Researcher: The target is a cytochrome c domain-containing protein from an Acidobacteriota bacterium, possibly just one domain of it.

Target: MAQAAWLLLFIVWQAGAPPASTSSLDFDTFKSRVQPLLAEKRPGHARCITCHSTGTAFRLQRLPAGRTAYTDAESRKNFEAATRVVLPGVPLKSRLLTMPLAHEAGGTEFHPGGKHWESQDDPEWKALADWVRGTR

Starting minibinder, 73 residues: SRLSGYSEEEIRRVFRELFRKYFPDGDEDDFEILFRFFMKYPDRLEDEGFRREYLRDHEGTYDSFMEVLRLLQ

Folding the sequences together gives this model.
Amino acid sequence: MAQAAWLLLFIVWQAGAPPASTSSLDFDTFKSRVQPLLAEKRPGHARCITCHSTGTAFRLQRLPAGRTAYTDAESRKNFEAATRVVLPGVPLKSRLLTMPLAHEAGGTEFHPGGKHWESQDDPEWKALADWVRGTR
Amino acid sequence: SRLSGYSEEEIRRVFRELFRKYFPDGDEDDFEILFRFFMKYPDRLEDEGFRREYLRDHEGTYDSFMEVLRLLQ
Repeated sequence: MAQAAWLLLFIVWQAGAPPASTSSLDFDTFKSRVQPLLAEKRPGHARCITCHSTGTAFRLQRLPAGRTAYTDAESRKNFEAATRVVLPGVPLKSRLLTMPLAHEAGGTEFHPGGKHWESQDDPEWKALADWVRGTR
Repeated sequence: SRLSGYSEEEIRRVFRELFRKYFPDGDEDDFEILFRFFMKYPDRLEDEGFRREYLRDHEGTYDSFMEVLRLLQ
């Protein structure tokens, strides 16, 4: 009786601690600072949503010609997709950040969509990294 | 190479047909970037280690590349 009660208290204490939450990634910040970069057209570069709206596990919502903004429901789907390729707090272990970054700047060599940013000093790449860190 | 016996222009034509199929919202920059990747690494696409490490999250792109290779055979 007493030993089982102590074991339950230890189990409840450890089980009662909230799990590390993906909610450490802020949706409003994603919507305002990250999502526009996924749809952005930079001359000489691929758009993330072109390749990632079809047949991928990192699935972004399509934004066809004539549309310039996502609905809130679409933005929540994009947020969920992005969180699956992020390790919260660790930008350089997050595929969202390393796949589009130039290899010489710490990114991957073999991204089919090519590099999107040349340097970790790029303000756009920093915005993604800040979102992953939970900083401003 | 899997591409031996074809000119770049022949490969580009087949690649563009599959690009239109797989990436209906794609523009010419999207096309050129994917085409250059395909042309640079055609023999790596069948390597399971390369696919697992670098092409996960890119399954549709990988499928499009493999369909191009099949059509060139």

How does this design sit?

Modeller: On a largely loop-built surface. Binder Asp25, Asp27, Asp29 and Asp30 face the target's basic Lys41, Arg47 and Arg62. Binder Phe37, Tyr41, Phe50, Tyr54 and Leu55 gather around the target's Phe110 to Pro112, and a binder loop carrying Asp57 and His58 reaches target His52 and Arg95. The structures are computed, and every effect comes from comparing predicted interfaces, not from measurement.

Researcher: Is it correct to say that p.Ser1Gln outperforms the starting design, our parent?

Modeller: No, predicted performance is on par. Neither serine nor glutamine makes a lasting target contact from this end of the binder, so we keep the parent.

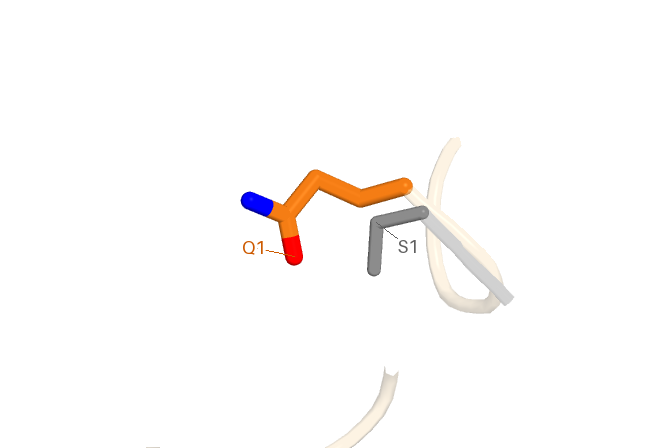
The p.Ser1Gln site, with no target residue near enough to draw; close-ups show old side chains in gray, new ones in orange and target residues in blue. Each close-up shows one of several predicted models, with close polar atoms joined by dashes; the text follows the consensus of the predictions, so the two can differ.

Researcher: Is p.Ser1Gln with p.Asp57Ala likely to make the binder stickier?

Modeller: No, it is predicted to be less sticky. Since p.Ser1Gln alone changes little, position 57 is the likely cause. Alanine gives up the aspartate's salt bridge to target Arg95, packing on Phe58 and backbone hydrogen bond to His52. Neighbouring binder Leu55 and Arg56 lose contact too, suggesting that the loop loosens.

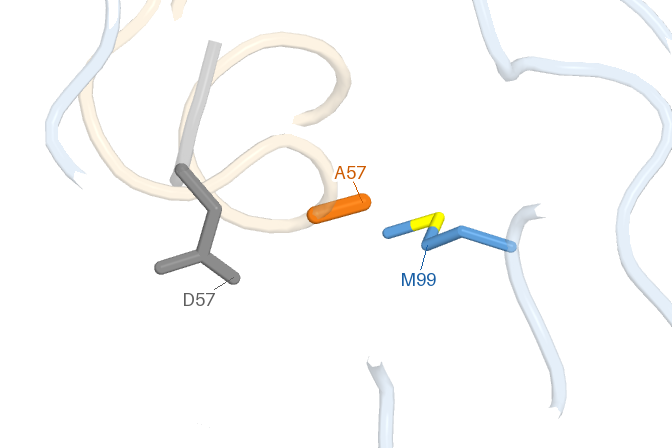
p.Asp57Ala with target Met99, the old binder laid onto the new pose.

Researcher: Is p.Phe23Thr harmful or helpful?

Modeller: Neither, according to the prediction. The binder's phenylalanine rests against target Thr50 and Cys51, while threonine reaches only Thr50. Binder Asp57 also loses its hydrogen bond to His52, so neither that bond nor the ring seems essential.

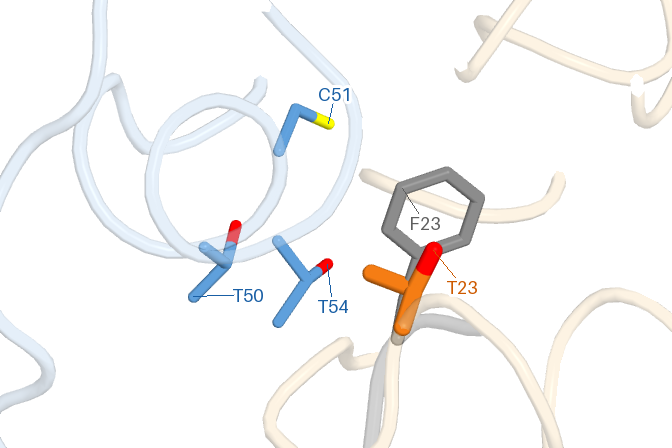
p.Phe23Thr beside target Thr50, Cys51 and Thr54.

Researcher: How would you characterise the impact of p.Asp30Arg on the bound state?

Modeller: The modelled bound state is greatly destabilised, with no reliable placement of the mutant. The parent's aspartate pairs with target Arg47 and hydrogen-bonds to its backbone and to Thr50. A long, positive side chain probably both crowds this spot and repels Arg47.

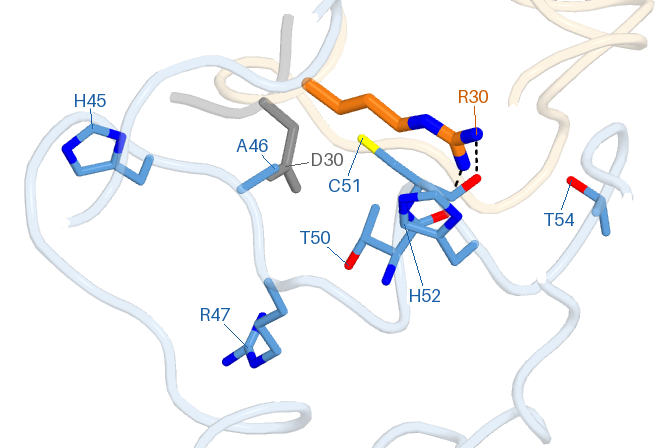
p.Asp30Arg among target Ala46, Arg47, Thr50 and Cys51.

Researcher: Tell me whether p.Phe50Asp with p.Arg56His leaves binding better or worse.

Modeller: Worse, as predicted. Binder Phe50 lies against target Phe110, and aspartate abandons that contact, though binder Arg44 now touches the ring. Histidine at 56 meets target Thr56 instead of sitting by the like-charged Arg95. Lost aromatic packing is a plausible cause, but the mutations aren't separated.

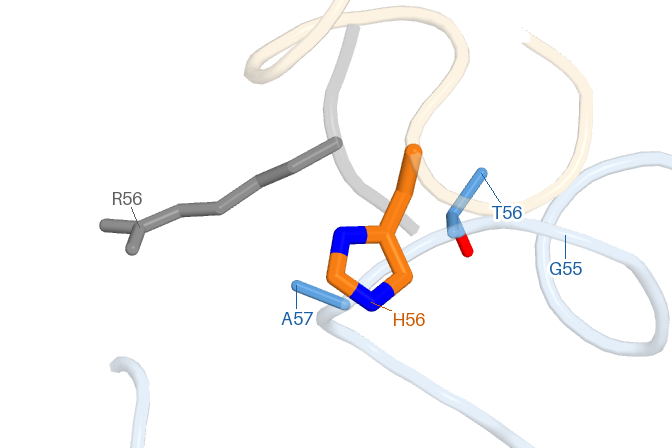
p.Arg56His near target Gly55, Thr56 and Ala57, the old binder laid onto the new pose.

Researcher: Could p.Asp30Ile with p.His58Val weaken the interaction?

Modeller: Yes, it is expected to weaken it severely, and no trustworthy pose emerges. Isoleucine cannot make the aspartate's polar contacts with target Arg47 and Thr50. Valine is smaller than binder His58, which nestles among target His52, His111 and Pro112 and hydrogen-bonds to His111. Either change could be responsible.

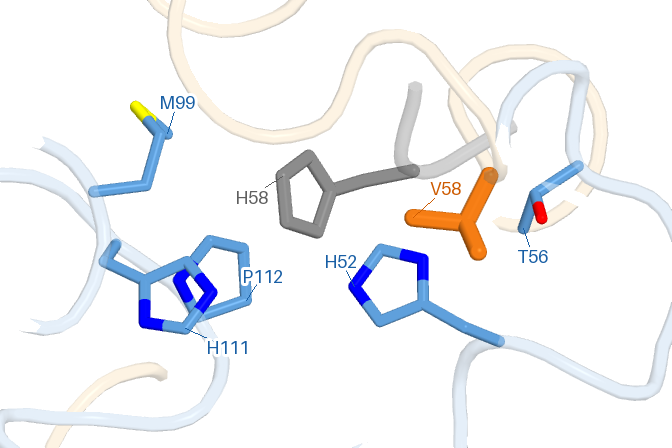
p.His58Val with target His52, His111 and Pro112, the mutant laid onto the parent's pose.

Researcher: Does p.Asp27Trp with p.Ile33Leu outperform the parent?

Modeller: No, it is predicted to underperform by a wide margin. Tryptophan trades the salt bridge to target Lys41 for packing on Arg47 and Ile49, and binder Asp25 loses its hold on Arg47 and Arg62. Leucine at 33 shifts away from target Gly113 toward Gly44. The binder's acidic loop seems to rearrange, and its new contacts apparently fail to compensate.

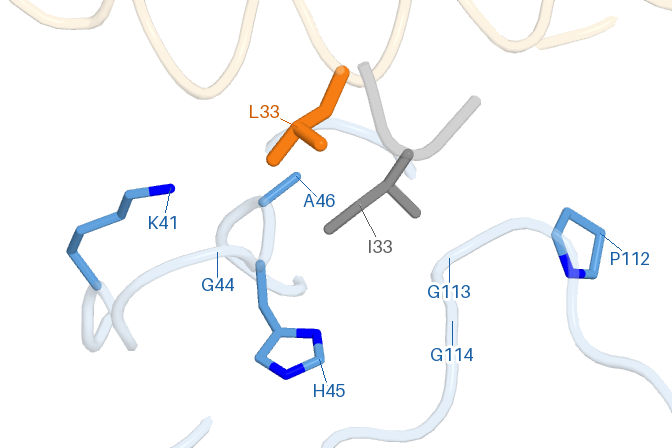
p.Ile33Leu near target Gly44, His45, Ala46 and Gly113.

Researcher: Is p.Leu55Phe likely to make the binder stickier?

Modeller: Yes, much stickier in the prediction. Both side chains touch target Pro112, but a flat aromatic face can cover a proline ring well, which may explain the gain. Binder Asp57 adds a backbone hydrogen bond to target Thr56, while Ile33 lets go of His45. This mutant becomes the parent.

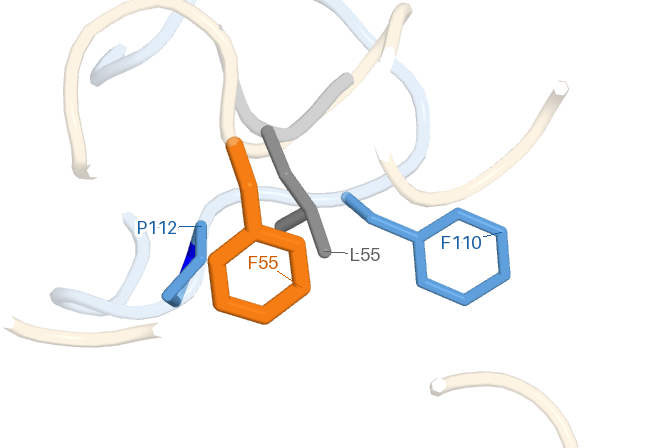
p.Leu55Phe beside target Phe110 and Pro112.

Researcher: Is p.Phe55Trp with p.His58Tyr harmful or helpful?

Modeller: Very harmful, the prediction suggests. Tryptophan still touches target Pro112. Tyrosine reaches target Met99 but loses the histidine's hydrogen bonds to His52 and His111, and binder Asp57 loses its backbone bonds to His52 and Thr56. Enlarging both rings together may be more than this loop can accommodate.

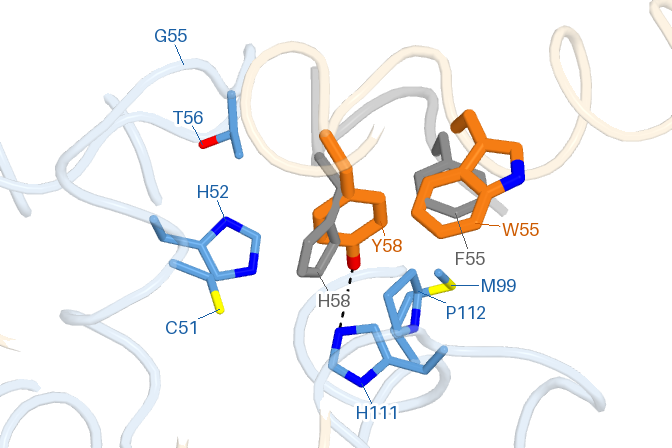
p.Phe55Trp and p.His58Tyr with target His52, Met99, His111 and Pro112.

Researcher: What do p.Asp30Gln and p.Arg56Lys together do to the bound state?

Modeller: They destabilise the modelled complex. Glutamine keeps a hydrogen bond to target Thr50 but loses the salt bridge and backbone bond with Arg47. Lysine only grazes target Arg95, where arginine packed against it. Binder Phe23 and Asp29 also shed some packing, and I can't apportion the loss.

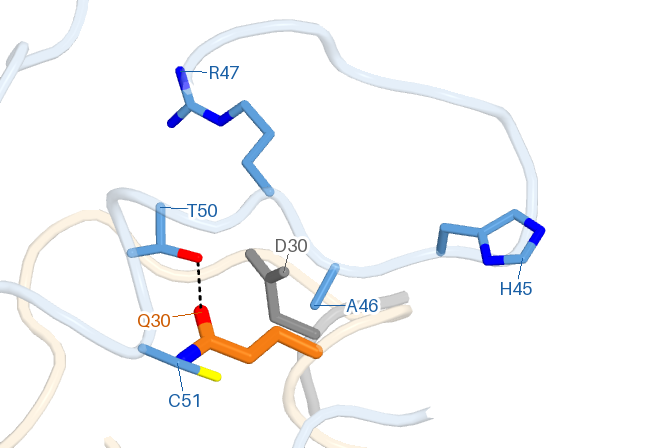
p.Asp30Gln among target Ala46, Arg47, Thr50 and Cys51.

Researcher: Does p.Phe37Asn leave binding better or worse?

Modeller: Far worse, by prediction. Binder Phe37 spans target Phe110, His111 and Pro112, whereas asparagine offers just a hydrogen bond to the Pro112 backbone. A small polar group seems a poor substitute for a broad nonpolar face against these rings.

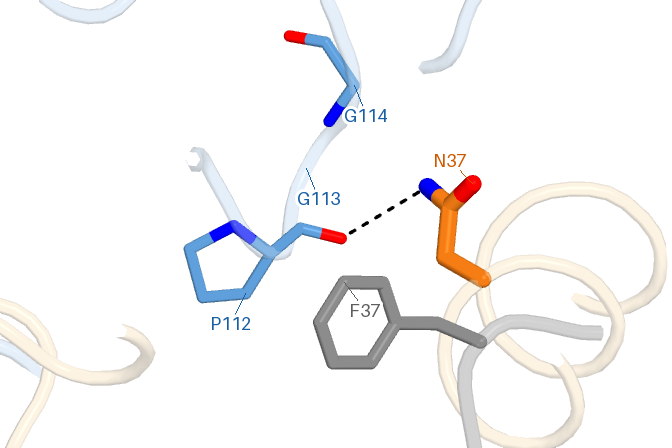
p.Phe37Asn near target Pro112, Gly113 and Gly114, the old binder laid onto the new pose.

Researcher: Could p.Asp27Asn weaken the interaction?

Modeller: Yes, the predicted weakening is large, and the mutant has no dependable pose. Asparagine is nearly the same shape as aspartate but cannot form the salt bridge with target Lys41. That points to the negative charge as what matters here.

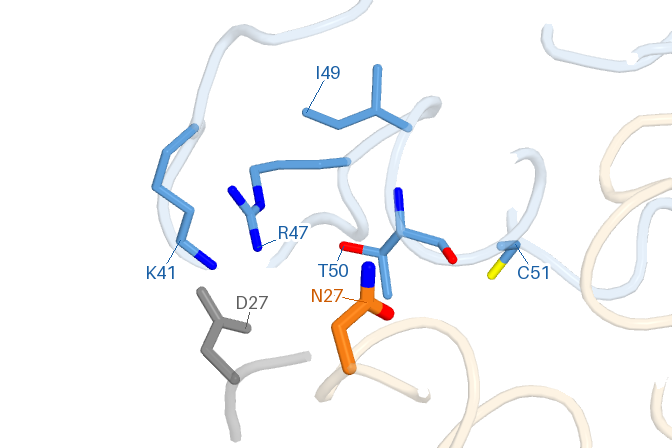
p.Asp27Asn with target Lys41, Arg47 and Ile49, the mutant laid onto the parent's pose.

Researcher: Would it be correct to say that p.Asp27Tyr with p.Ile33Gln beats the parent?

Modeller: No, its predicted binding falls far short. Tyrosine leaves target Lys41 for Ile49 and the Leu63 backbone, and binder Asp25 again loses Arg47 and Arg62. Glutamine at 33, like leucine, moves off target Gly113. Losing Asp27 could be enough to explain this, so position 33's own preference stays unclear.

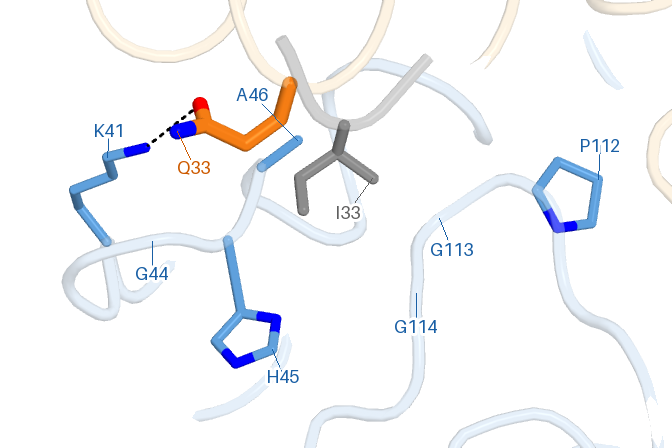
p.Ile33Gln near target Gly44, His45, Ala46 and Gly113.

Researcher: Are p.Asp30Glu and p.Phe55Asp together likely to make it stickier?

Modeller: No, it is expected to be much less sticky. Glutamate preserves the aspartate's contacts with target Ala46, Arg47 and Thr50. Aspartate at 55, however, loses target Pro112, and binder Arg56 and Asp57 lose contacts beside it. I suspect the swap of a ring for a charge, although it isn't isolated.

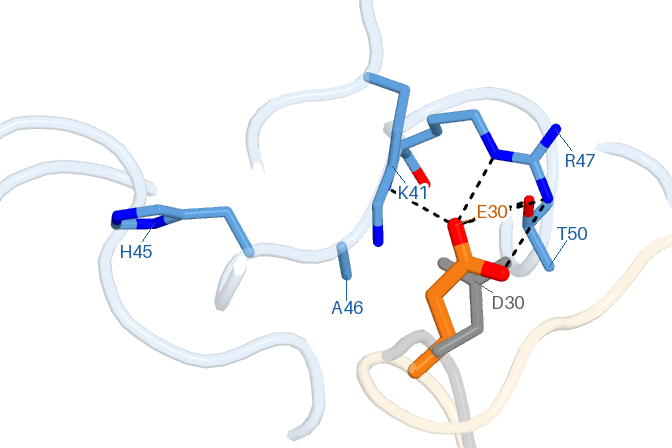
p.Asp30Glu with target Ala46, Arg47 and Thr50.

Researcher: Is p.Phe50Lys with p.Tyr54Phe harmful or helpful?

Modeller: Strongly harmful, on the computed evidence. Phenylalanine at 54 still lies against target Phe110, but lysine at 50 makes no lasting contact. Both mutants with a charge at binder position 50 lose that packing and fare worse, which suggests the ring matters, though each carries another mutation.

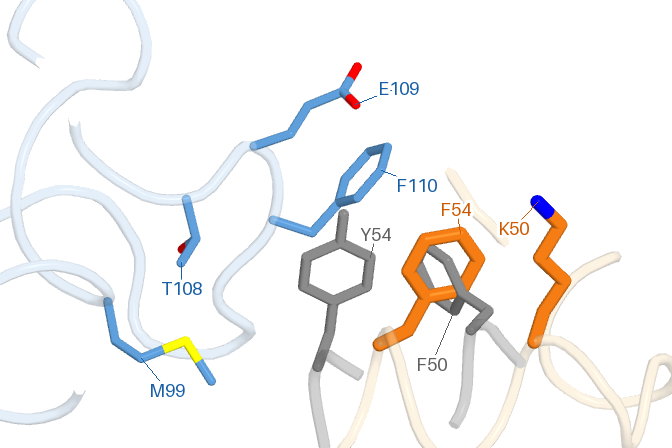
p.Phe50Lys and p.Tyr54Phe near target Thr108, Glu109 and Phe110.

Researcher: How would you describe the effect of p.Asp30Ala with p.Asp57Asn on the bound state?

Modeller: The modelled bound state is about as stable as before, so the parent stays. Alanine touches only target Ala46. Asparagine loses the Arg95 salt bridge but, unlike alanine at 57, holds target His52 and Phe58. Binder Glu53 now pairs with Arg95, perhaps compensating. The contacts don't explain why losing the Arg47 bridge costs so little, but that bridge is evidently not always required.

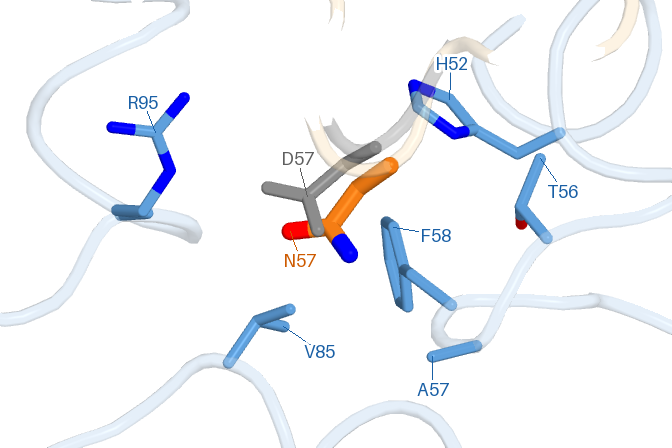
p.Asp57Asn with target His52, Thr56, Phe58 and Arg95.

Researcher: Tell me whether p.Asp30Glu with p.His58Ile leaves binding better or worse.

Modeller: Better, in the prediction. Glutamate again retains the contacts with target Arg47 and Thr50. Isoleucine gives up the histidine's hydrogen bonds and packs against target Cys51, His52 and Pro112, while binder Glu53 gains a salt bridge and backbone bond with Arg95. A snug nonpolar fit at 58 may help, but neither mutation can take sole credit. Both carry forward into the new parent.

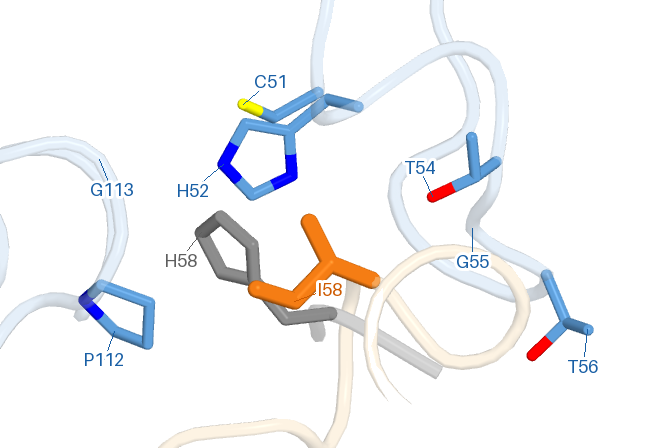
p.His58Ile among target Cys51, His52 and Pro112.

Researcher: Could p.Phe23Met with p.Asp29Ser weaken the interaction?

Modeller: Yes, it is predicted to weaken it. Methionine keeps target Thr50 and exchanges Thr54 for Cys51. Serine hydrogen-bonds to target Lys41 but loses the aspartate's salt bridge and its contacts with Gly44, and binder Glu53 releases Arg95. Position 23 tolerated threonine earlier, so I lean toward position 29 as the cause. The parent stays.

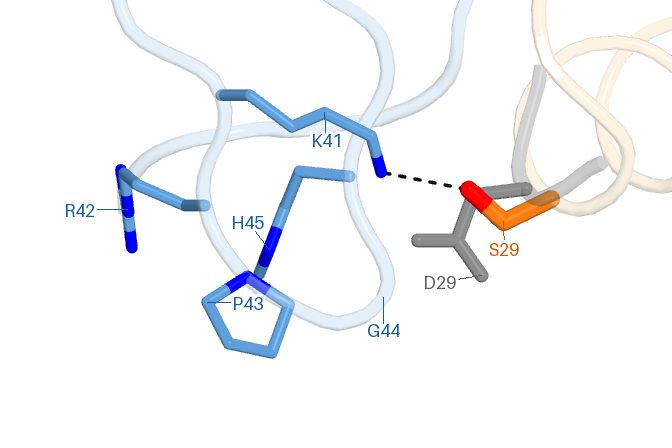
p.Asp29Ser beside target Lys41, Pro43 and Gly44.

Researcher: Which design comes out best overall?

Modeller: The one carrying p.Asp30Glu, p.Leu55Phe and p.His58Ile. It has a confidently modelled interface and is predicted to bind far better than the start.

Its sequence: SRLSGYSEEEIRRVFRELFRKYFPDGDEDEFEILFRFFMKYPDRLEDEGFRREYFRDIEGTYDSFMEVLRLLQ

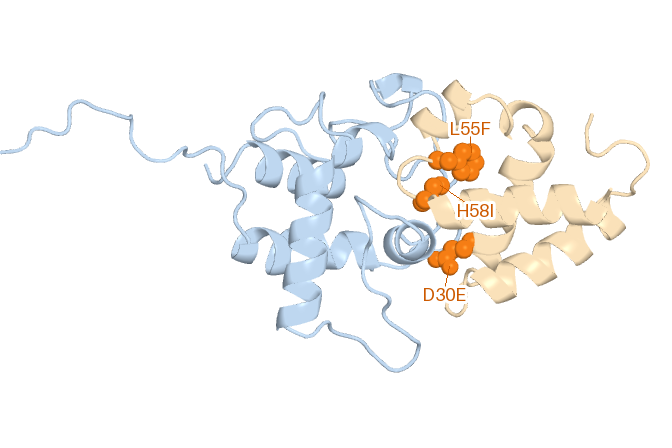
The whole final complex, with the target pale blue, the binder pale orange and side chains that differ from the start as orange spheres.

Researcher: So what does this target want from a binder?

Modeller: The predictions favour aromatic cover over target Phe110 to Pro112, from binder Phe37, Phe55 and probably Phe50. They also favour acids facing target Lys41, especially binder Asp27 and probably Asp29. Position 30, opposite target Arg47, takes aspartate or glutamate, and alanine in one pairing. In the loop by target His52, they favour aspartate at binder 57, with asparagine tolerated in that same pairing, and isoleucine at 58 alongside Glu30. Binder positions 1 and 23 look forgiving.

They argue against removing the charge at 27, putting arginine at 30, trimming 57 to alanine, enlarging the rings at 55 and 58 together, or replacing the phenylalanines at 37, 50 and 55 with polar or charged side chains.